Mutating a minibinder against an Aureispira polyketide cyclase family protein

The binder covers a varied stretch of its target: an exposed strand near the N terminus, a ridge of hydrophobic side chains, the start of a long helix, and a pocket between that helix and the sheet. The target is a polyketide cyclase / dehydrase and lipid transport protein from an unclassified Aureispira, possibly just one domain of it.

Target sequence: MKKKITRTTGYKLSIEVEQQALEAFNFFCDLDNHVHLHPLLTKVTEVDSFYNDKGKEVTVFEIEERVKILGLISMPNKYIAHRILQKEQNTCVFEVKSFPNICLSSSYTFLENGGNKTEIQEHVKIQAPLGLSNFVTKTAKNAHHTLLEQLKEYLEQETIEV

Starting binder, 77 residues: QNFENWTWEQMLAFAREFLRENANNGDDYDYTYTYDDDDDDPAAAPSPDDDENIDVDAFSRDDLLAFLQAIANAPAL

All structures and binding effects here are model predictions, not experimental results. Each variant is made from the running best and compared with it. Mutated residues are always the binder's, and the residues they touch are the target's.

The first variant changes isoleucine 54 to valine, in a loop against Leu130, and alanine 72 to glycine, in the second helix against Met75. Predicted binding is improved, and this becomes the running best. Val54 keeps its contact, while Gly72 only grazes Met75 and its neighbors. Glycine may ease the path from helix to tail, but neither mutation is tested alone.

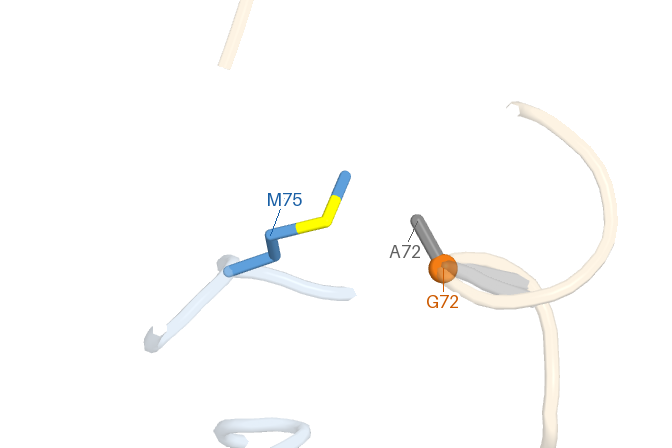
Alanine 72 to glycine beside target Met75, with the old side chain gray, the new one orange and target residues blue. The close-ups each come from a single predicted structure, whose polar contacts are dashed; the description keeps to bonds found in a majority of the models.

Next come phenylalanine 18 to glutamate and alanine 76 to glutamate. Phe18, in the first helix, packs against Ile69, Leu132 and Phe135; the tail's Ala76 hydrogen-bonds through its backbone to His38, Glu65, Tyr79 and His144. The predicted loss is large, and no reliable binding pose emerges. One acid would face hydrophobic side chains and the other the acidic Glu65, so either could be responsible.

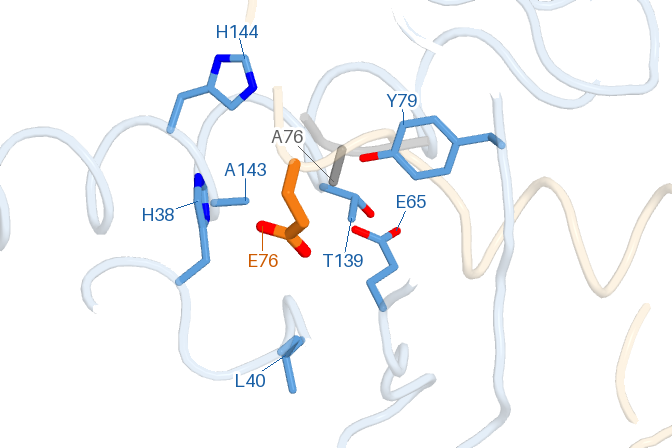
Alanine 76 to glutamate, with target His38, Glu65, Tyr79 and His144.

Another variant pairs glutamate 21 to aspartate, on the first helix against Leu70, with glutamate 52 to tyrosine, at a loop position without a steady contact. It underperforms badly in silico. Asp21 still touches Leu70 and Tyr52 hydrogen-bonds to Asn134, but the binder's Asn22 and Pro48 lose backbone bonds to the target. Aspartate's weaker helix preference may contribute, though the contacts hardly explain so large a drop.

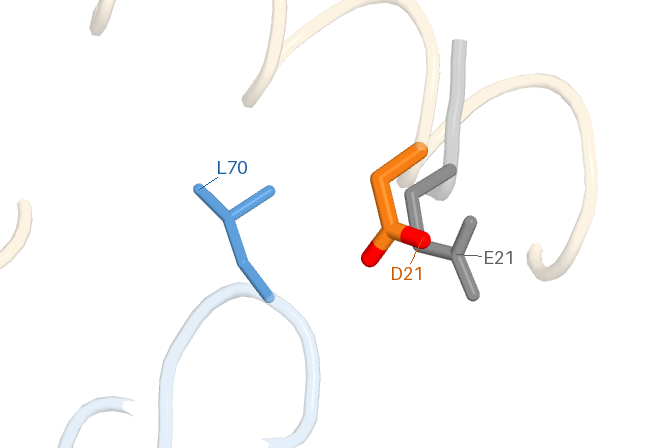
Glutamate 21 to aspartate beside target Leu70.

Aspartate 27 to tyrosine and aspartate 30 to tyrosine alter a loop and the start of the binder's strand, where neither acid holds a steady contact. Predicted binding is essentially unchanged. Tyr27 stays free, while Tyr30 pairs with the Gly10 backbone and hydrogen-bonds to His123. Added contacts need not mean a better design.

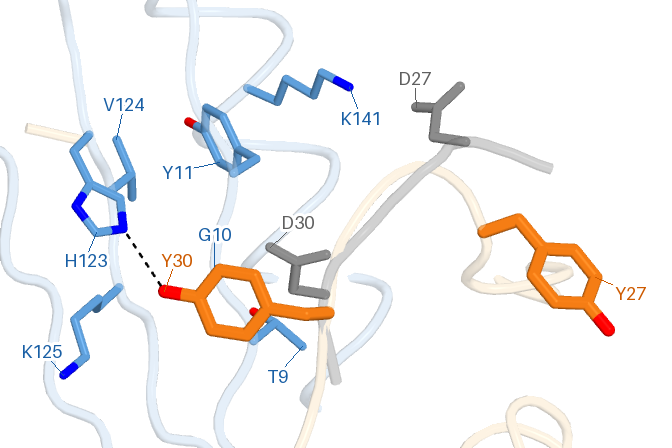
Aspartates 27 and 30 to tyrosine, near target Gly10 and His123.

Phenylalanine 14 to serine replaces a first-helix ring resting on Ile69, Leu70 and Ile73, and comes with aspartate 30 to alanine, at a position lacking steady contact. The predicted effect is strongly negative. Ser14 reaches only Leu70, Ala30 remains free, and the binder's Phe18 slips off Ile69. Serine is probably too small and polar to cover this ridge.

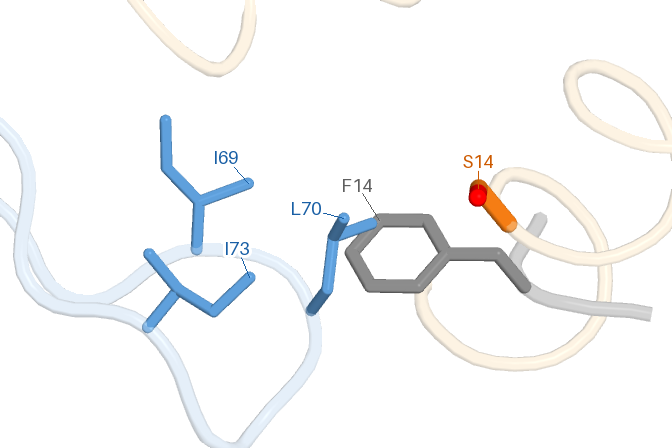
Phenylalanine 14 to serine, with target Ile69, Leu70 and Ile73.

Tyrosine 31 to methionine, in the strand, is joined by aspartate 36 to asparagine, just beyond it; neither old residue has a steady contact in the running best. The prediction barely moves. Met31 brushes Thr9 and Asn36 stays clear, so little seems to be given up or added.

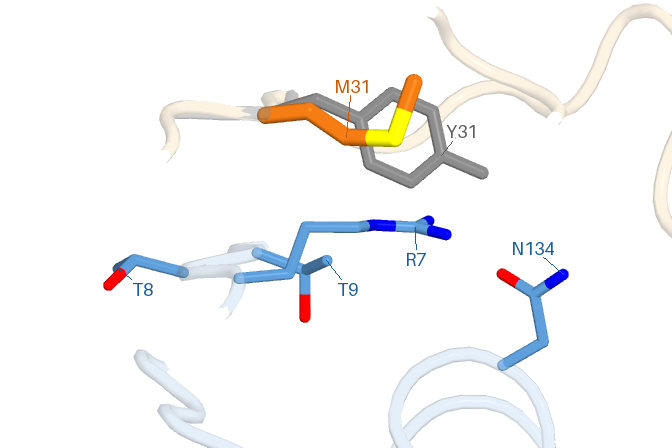
Tyrosine 31 to methionine near target Thr9.

Phenylalanine 18 to histidine changes the ring on Ile69, Leu132 and Phe135, while proline 75 to tyrosine changes a tail residue nestled among Tyr79, Val96, Ile102 and Leu104. Predicted binding is sharply reduced, and the binder's placement becomes uncertain. Histidine may be too polar for its patch, or tyrosine too bulky for the pocket.

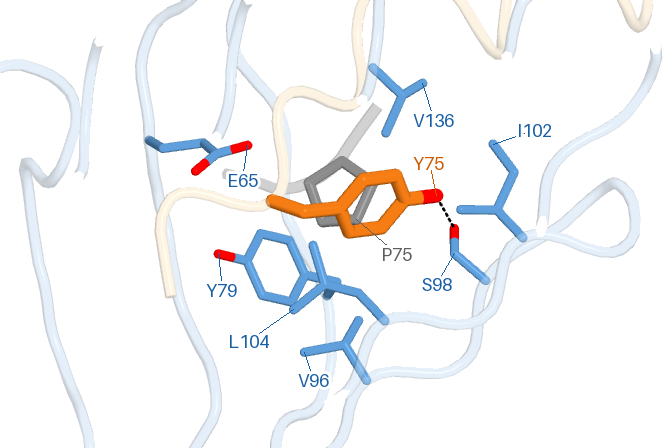
Proline 75 to tyrosine, with target Tyr79, Val96, Ile102 and Leu104.

Phenylalanine 14 to arginine, over Ile69, Leu70 and Ile73, accompanies aspartate 50 to asparagine, in a loop grazing Leu130. The result is a large predicted loss. Asn50 remains peripheral, Arg14 keeps only Leu70, and the binder's N terminus leaves Met75. Since serine lost the same isoleucine contacts, the ridge likely needs hydrophobic cover that length alone cannot supply.

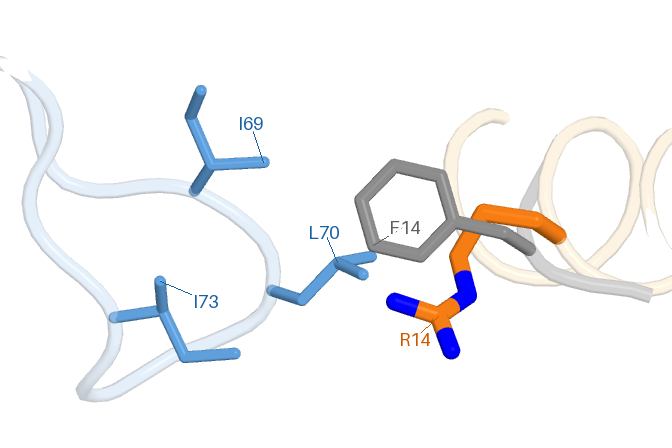
Phenylalanine 14 to arginine, with target Ile69, Leu70 and Ile73.

Phenylalanine 18 to aspartate is combined with alanine 74 to asparagine. Both old side chains touch Phe135, and the Ala74 backbone bonds to Asn77. This variant underperforms severely in silico, with no trustworthy pose. Every polar replacement of Phe18 has now ended this way, suggesting a hydrophobic anchor, although each came with a tail mutation that could share the blame.

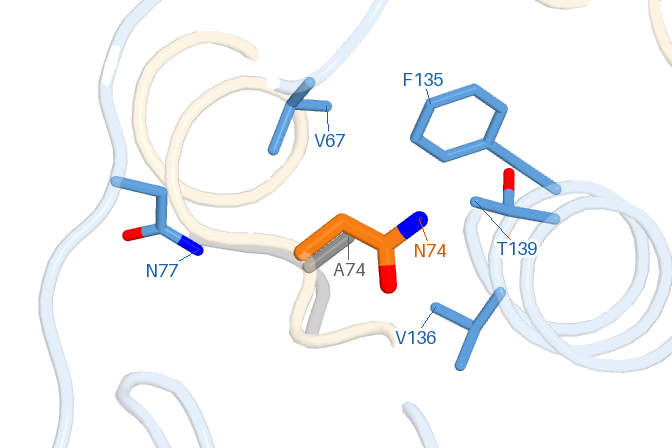
Alanine 74 to asparagine, with target Asn77 and Phe135.

Threonine 32 to isoleucine alters a strand residue with no steady contact, and leucine 77 to methionine alters the terminal residue, lodged among Leu41, Ile63, Tyr79, Phe94 and Val96. The predicted effect is neutral. Ile32 meets Arg7; Met77 trades Val96 for Leu31 and Ala81 and keeps the backbone bonds to Tyr79 and His144. The pocket appears to accept either flexible hydrophobic side chain.

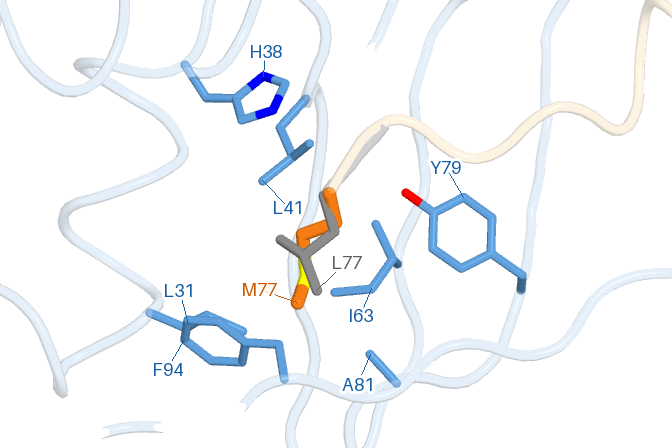
Leucine 77 to methionine, with target Leu31, Leu41, Ile63, Tyr79, Ala81 and Phe94.

Glutamine 1 to tryptophan, against Ile73 and Met75, comes with asparagine 25 to threonine, in a loop skimming Asn134. Predicted binding is reduced. Trp1 keeps the same partners and Thr25 grazes Lys138, but the binder's Phe3 loses Met75. The large ring may displace its neighbor.

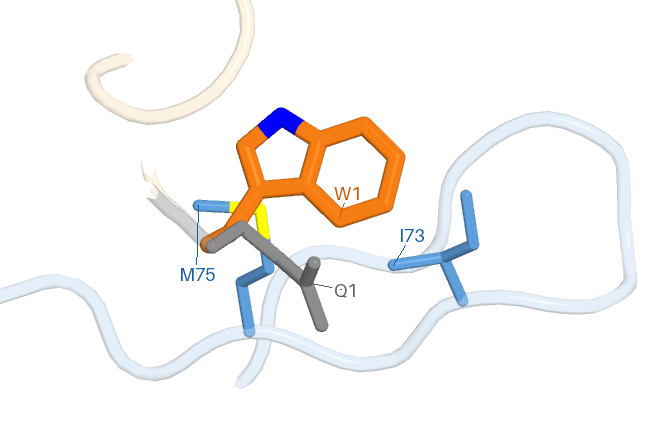
Glutamine 1 to tryptophan, with target Ile73 and Met75.

Leucine 19 to glutamate and alanine 70 to leucine change one residue in each helix, touching Gly131 and Pro100 respectively. The pair gives a predicted loss. Leu70 of the binder adds contacts with Phe99 and Leu132, but Glu19 and the binder's Asp51 both lose Gly131. An acid here may disturb the adjoining acidic loop, though crowding by the new leucine is also possible.

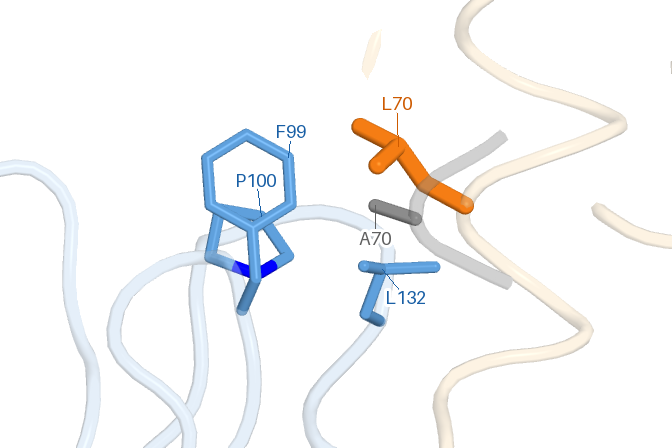
Alanine 70 to leucine, with target Phe99, Pro100 and Leu132.

Tyrosine 29 to phenylalanine removes a hydroxyl from a loop residue lying on Thr137 and Lys141, while aspartate 36 to glutamate lengthens an unengaged acid. Predicted binding stays about level. Phe29 rests on Thr9 and Thr137, and Glu36 remains free, so the hydroxyl seems dispensable.

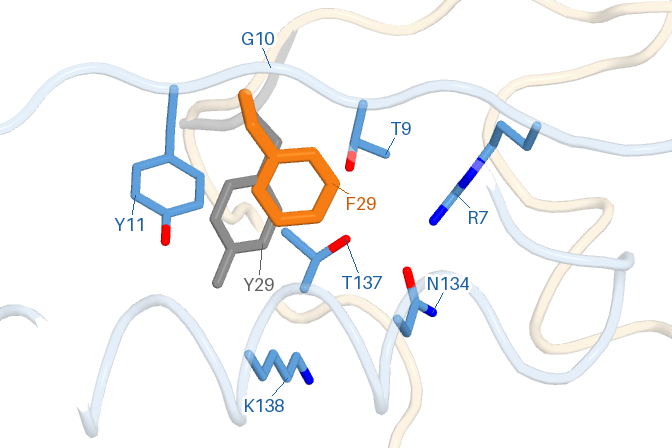
Tyrosine 29 to phenylalanine, with target Thr9 and Thr137.

Glutamine 1 to glutamate, on Ile73 and Met75, is paired with aspartate 51 to serine. Asp51 bonds to the backbone of Gly131, Ser133 and Asn134, capping the start of the target helix. There is no clear predicted change. Glu1 keeps its contacts and Ser51 lets go, but the binder's Glu52 bonds to Gly131 and forms a salt bridge with Arg7. The neighboring acid probably compensates.

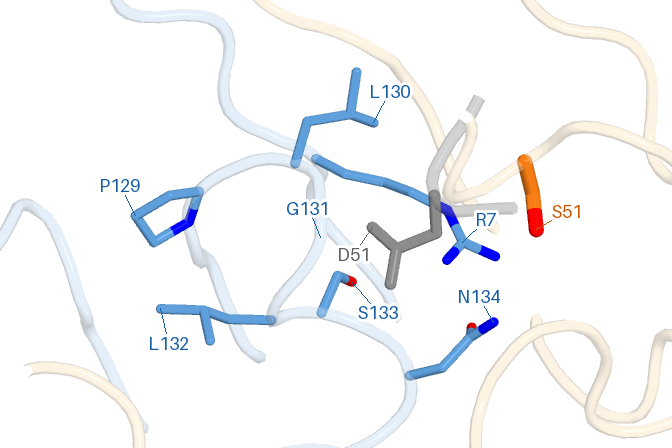
Aspartate 51 to serine, with target Arg7, Gly131, Ser133 and Asn134.

Phenylalanine 67 to tryptophan enlarges a second-helix ring on Gly131 and Leu132, and proline 75 to histidine replaces the ring beside Tyr79, Val96, Ile102 and Leu104. Predicted binding falls steeply. Trp67 bonds to the Leu130 backbone, and His75 bonds to Ser98 but loses Leu104. The pose shifts, and the binder's Phe14 loses Ile73. As with tyrosine, a bigger residue at 75 may fit poorly, though tryptophan could also force the shift.

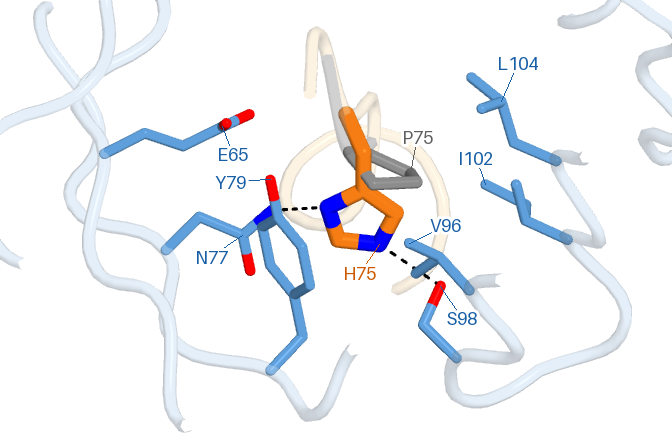
Proline 75 to histidine, with target Tyr79, Val96, Ser98, Ile102 and Leu104.

Tyrosine 31 to tryptophan changes a strand residue with no steady contact, and alanine 76 to serine changes the tail residue whose backbone bonds to His38, Glu65, Tyr79 and His144. The variant outperforms the running best in silico and replaces it. Trp31 lies across Thr8, Thr9, Gly10 and Lys125 and pairs with the Gly10 backbone. Ser76 retains the old bonds and adds one from its hydroxyl to Glu65. Either the broad ring or the small hydrogen-bond donor could account for the gain.

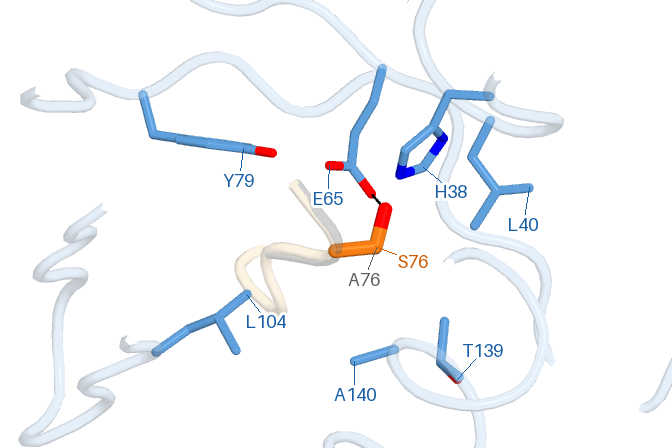
Alanine 76 to serine, with target His38, Glu65 and Tyr79.

Glutamate 21 to aspartate, against Leu70, now accompanies tyrosine 33 to glutamate. Tyr33 packs against Thr8 and pairs with its backbone. The predicted effect is negative. Asp21 retains Leu70, but Glu33 loses Thr8 and only skims Ser14. Weakened strand pairing is a plausible cause, although both variants carrying Asp21 show predicted losses.

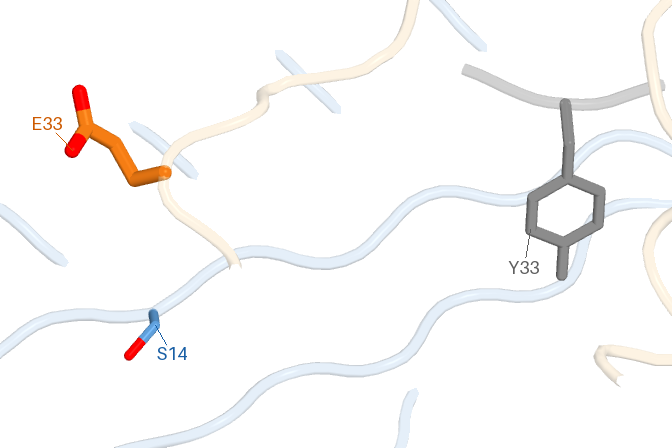
Tyrosine 33 to glutamate near target Ser14, with the old binder laid onto the new pose.

Asparagine 22 to glutamine lengthens a first-helix residue that touches Phe135 and bonds to Asn134 and Lys138. With it comes isoleucine 71 to methionine, in the second helix against Ile69 and Phe135. Predicted binding is reduced. Gln22 keeps Phe135 without the hydrogen bonds, and Met71 keeps only Ile69. Both sites seem sensitive to shape, even when the chemistry is similar.

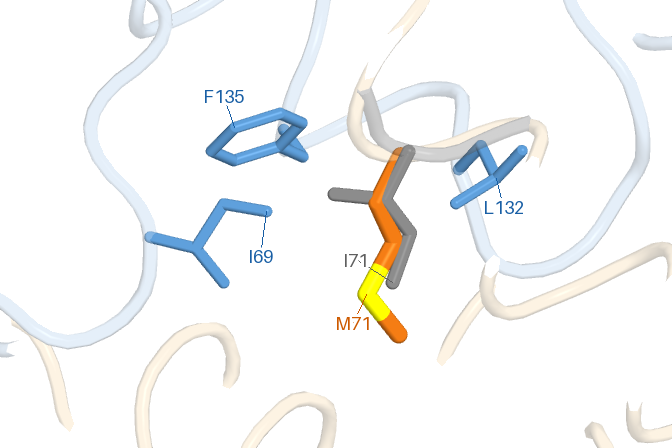
Isoleucine 71 to methionine, with target Ile69, Leu132 and Phe135.

The best design overall carries tyrosine 31 to tryptophan, isoleucine 54 to valine, alanine 72 to glycine and alanine 76 to serine. It shows a large predicted gain over the start, with a confidently modelled interface.

Final binder: QNFENWTWEQMLAFAREFLRENANNGDDYDWTYTYDDDDDDPAAAPSPDDDENVDVDAFSRDDLLAFLQAIGNAPSL

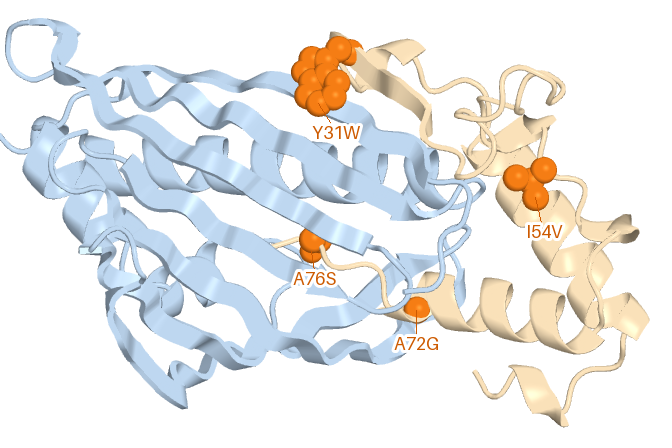
The final complex, with the target pale blue, the binder pale orange and side chains that differ from the start as orange spheres.

Because mutations came in pairs, preferences at single positions remain inferences. The predictions favor phenylalanines at binder positions 14 and 18, with isoleucine at 71, covering the target's Ile69, Leu70, Ile73, Leu132 and Phe135. In the pocket they favor a compact tail: alanine at 74, proline at 75, serine at 76 beside target Glu65, and leucine or methionine at 77. Along the target's edge strand they favor backbone pairing with aromatics at binder positions 31 and 33. Near the start of the target helix, they favor binder Asn22 and an acid at 51 or 52. Binder positions 27, 30 and 36 appear tolerant. The changes to avoid, by these predictions, are polar or charged residues at 14, 18 and 19, bulky rings at 75, acids at 33 and 76, and probably aspartate at 21.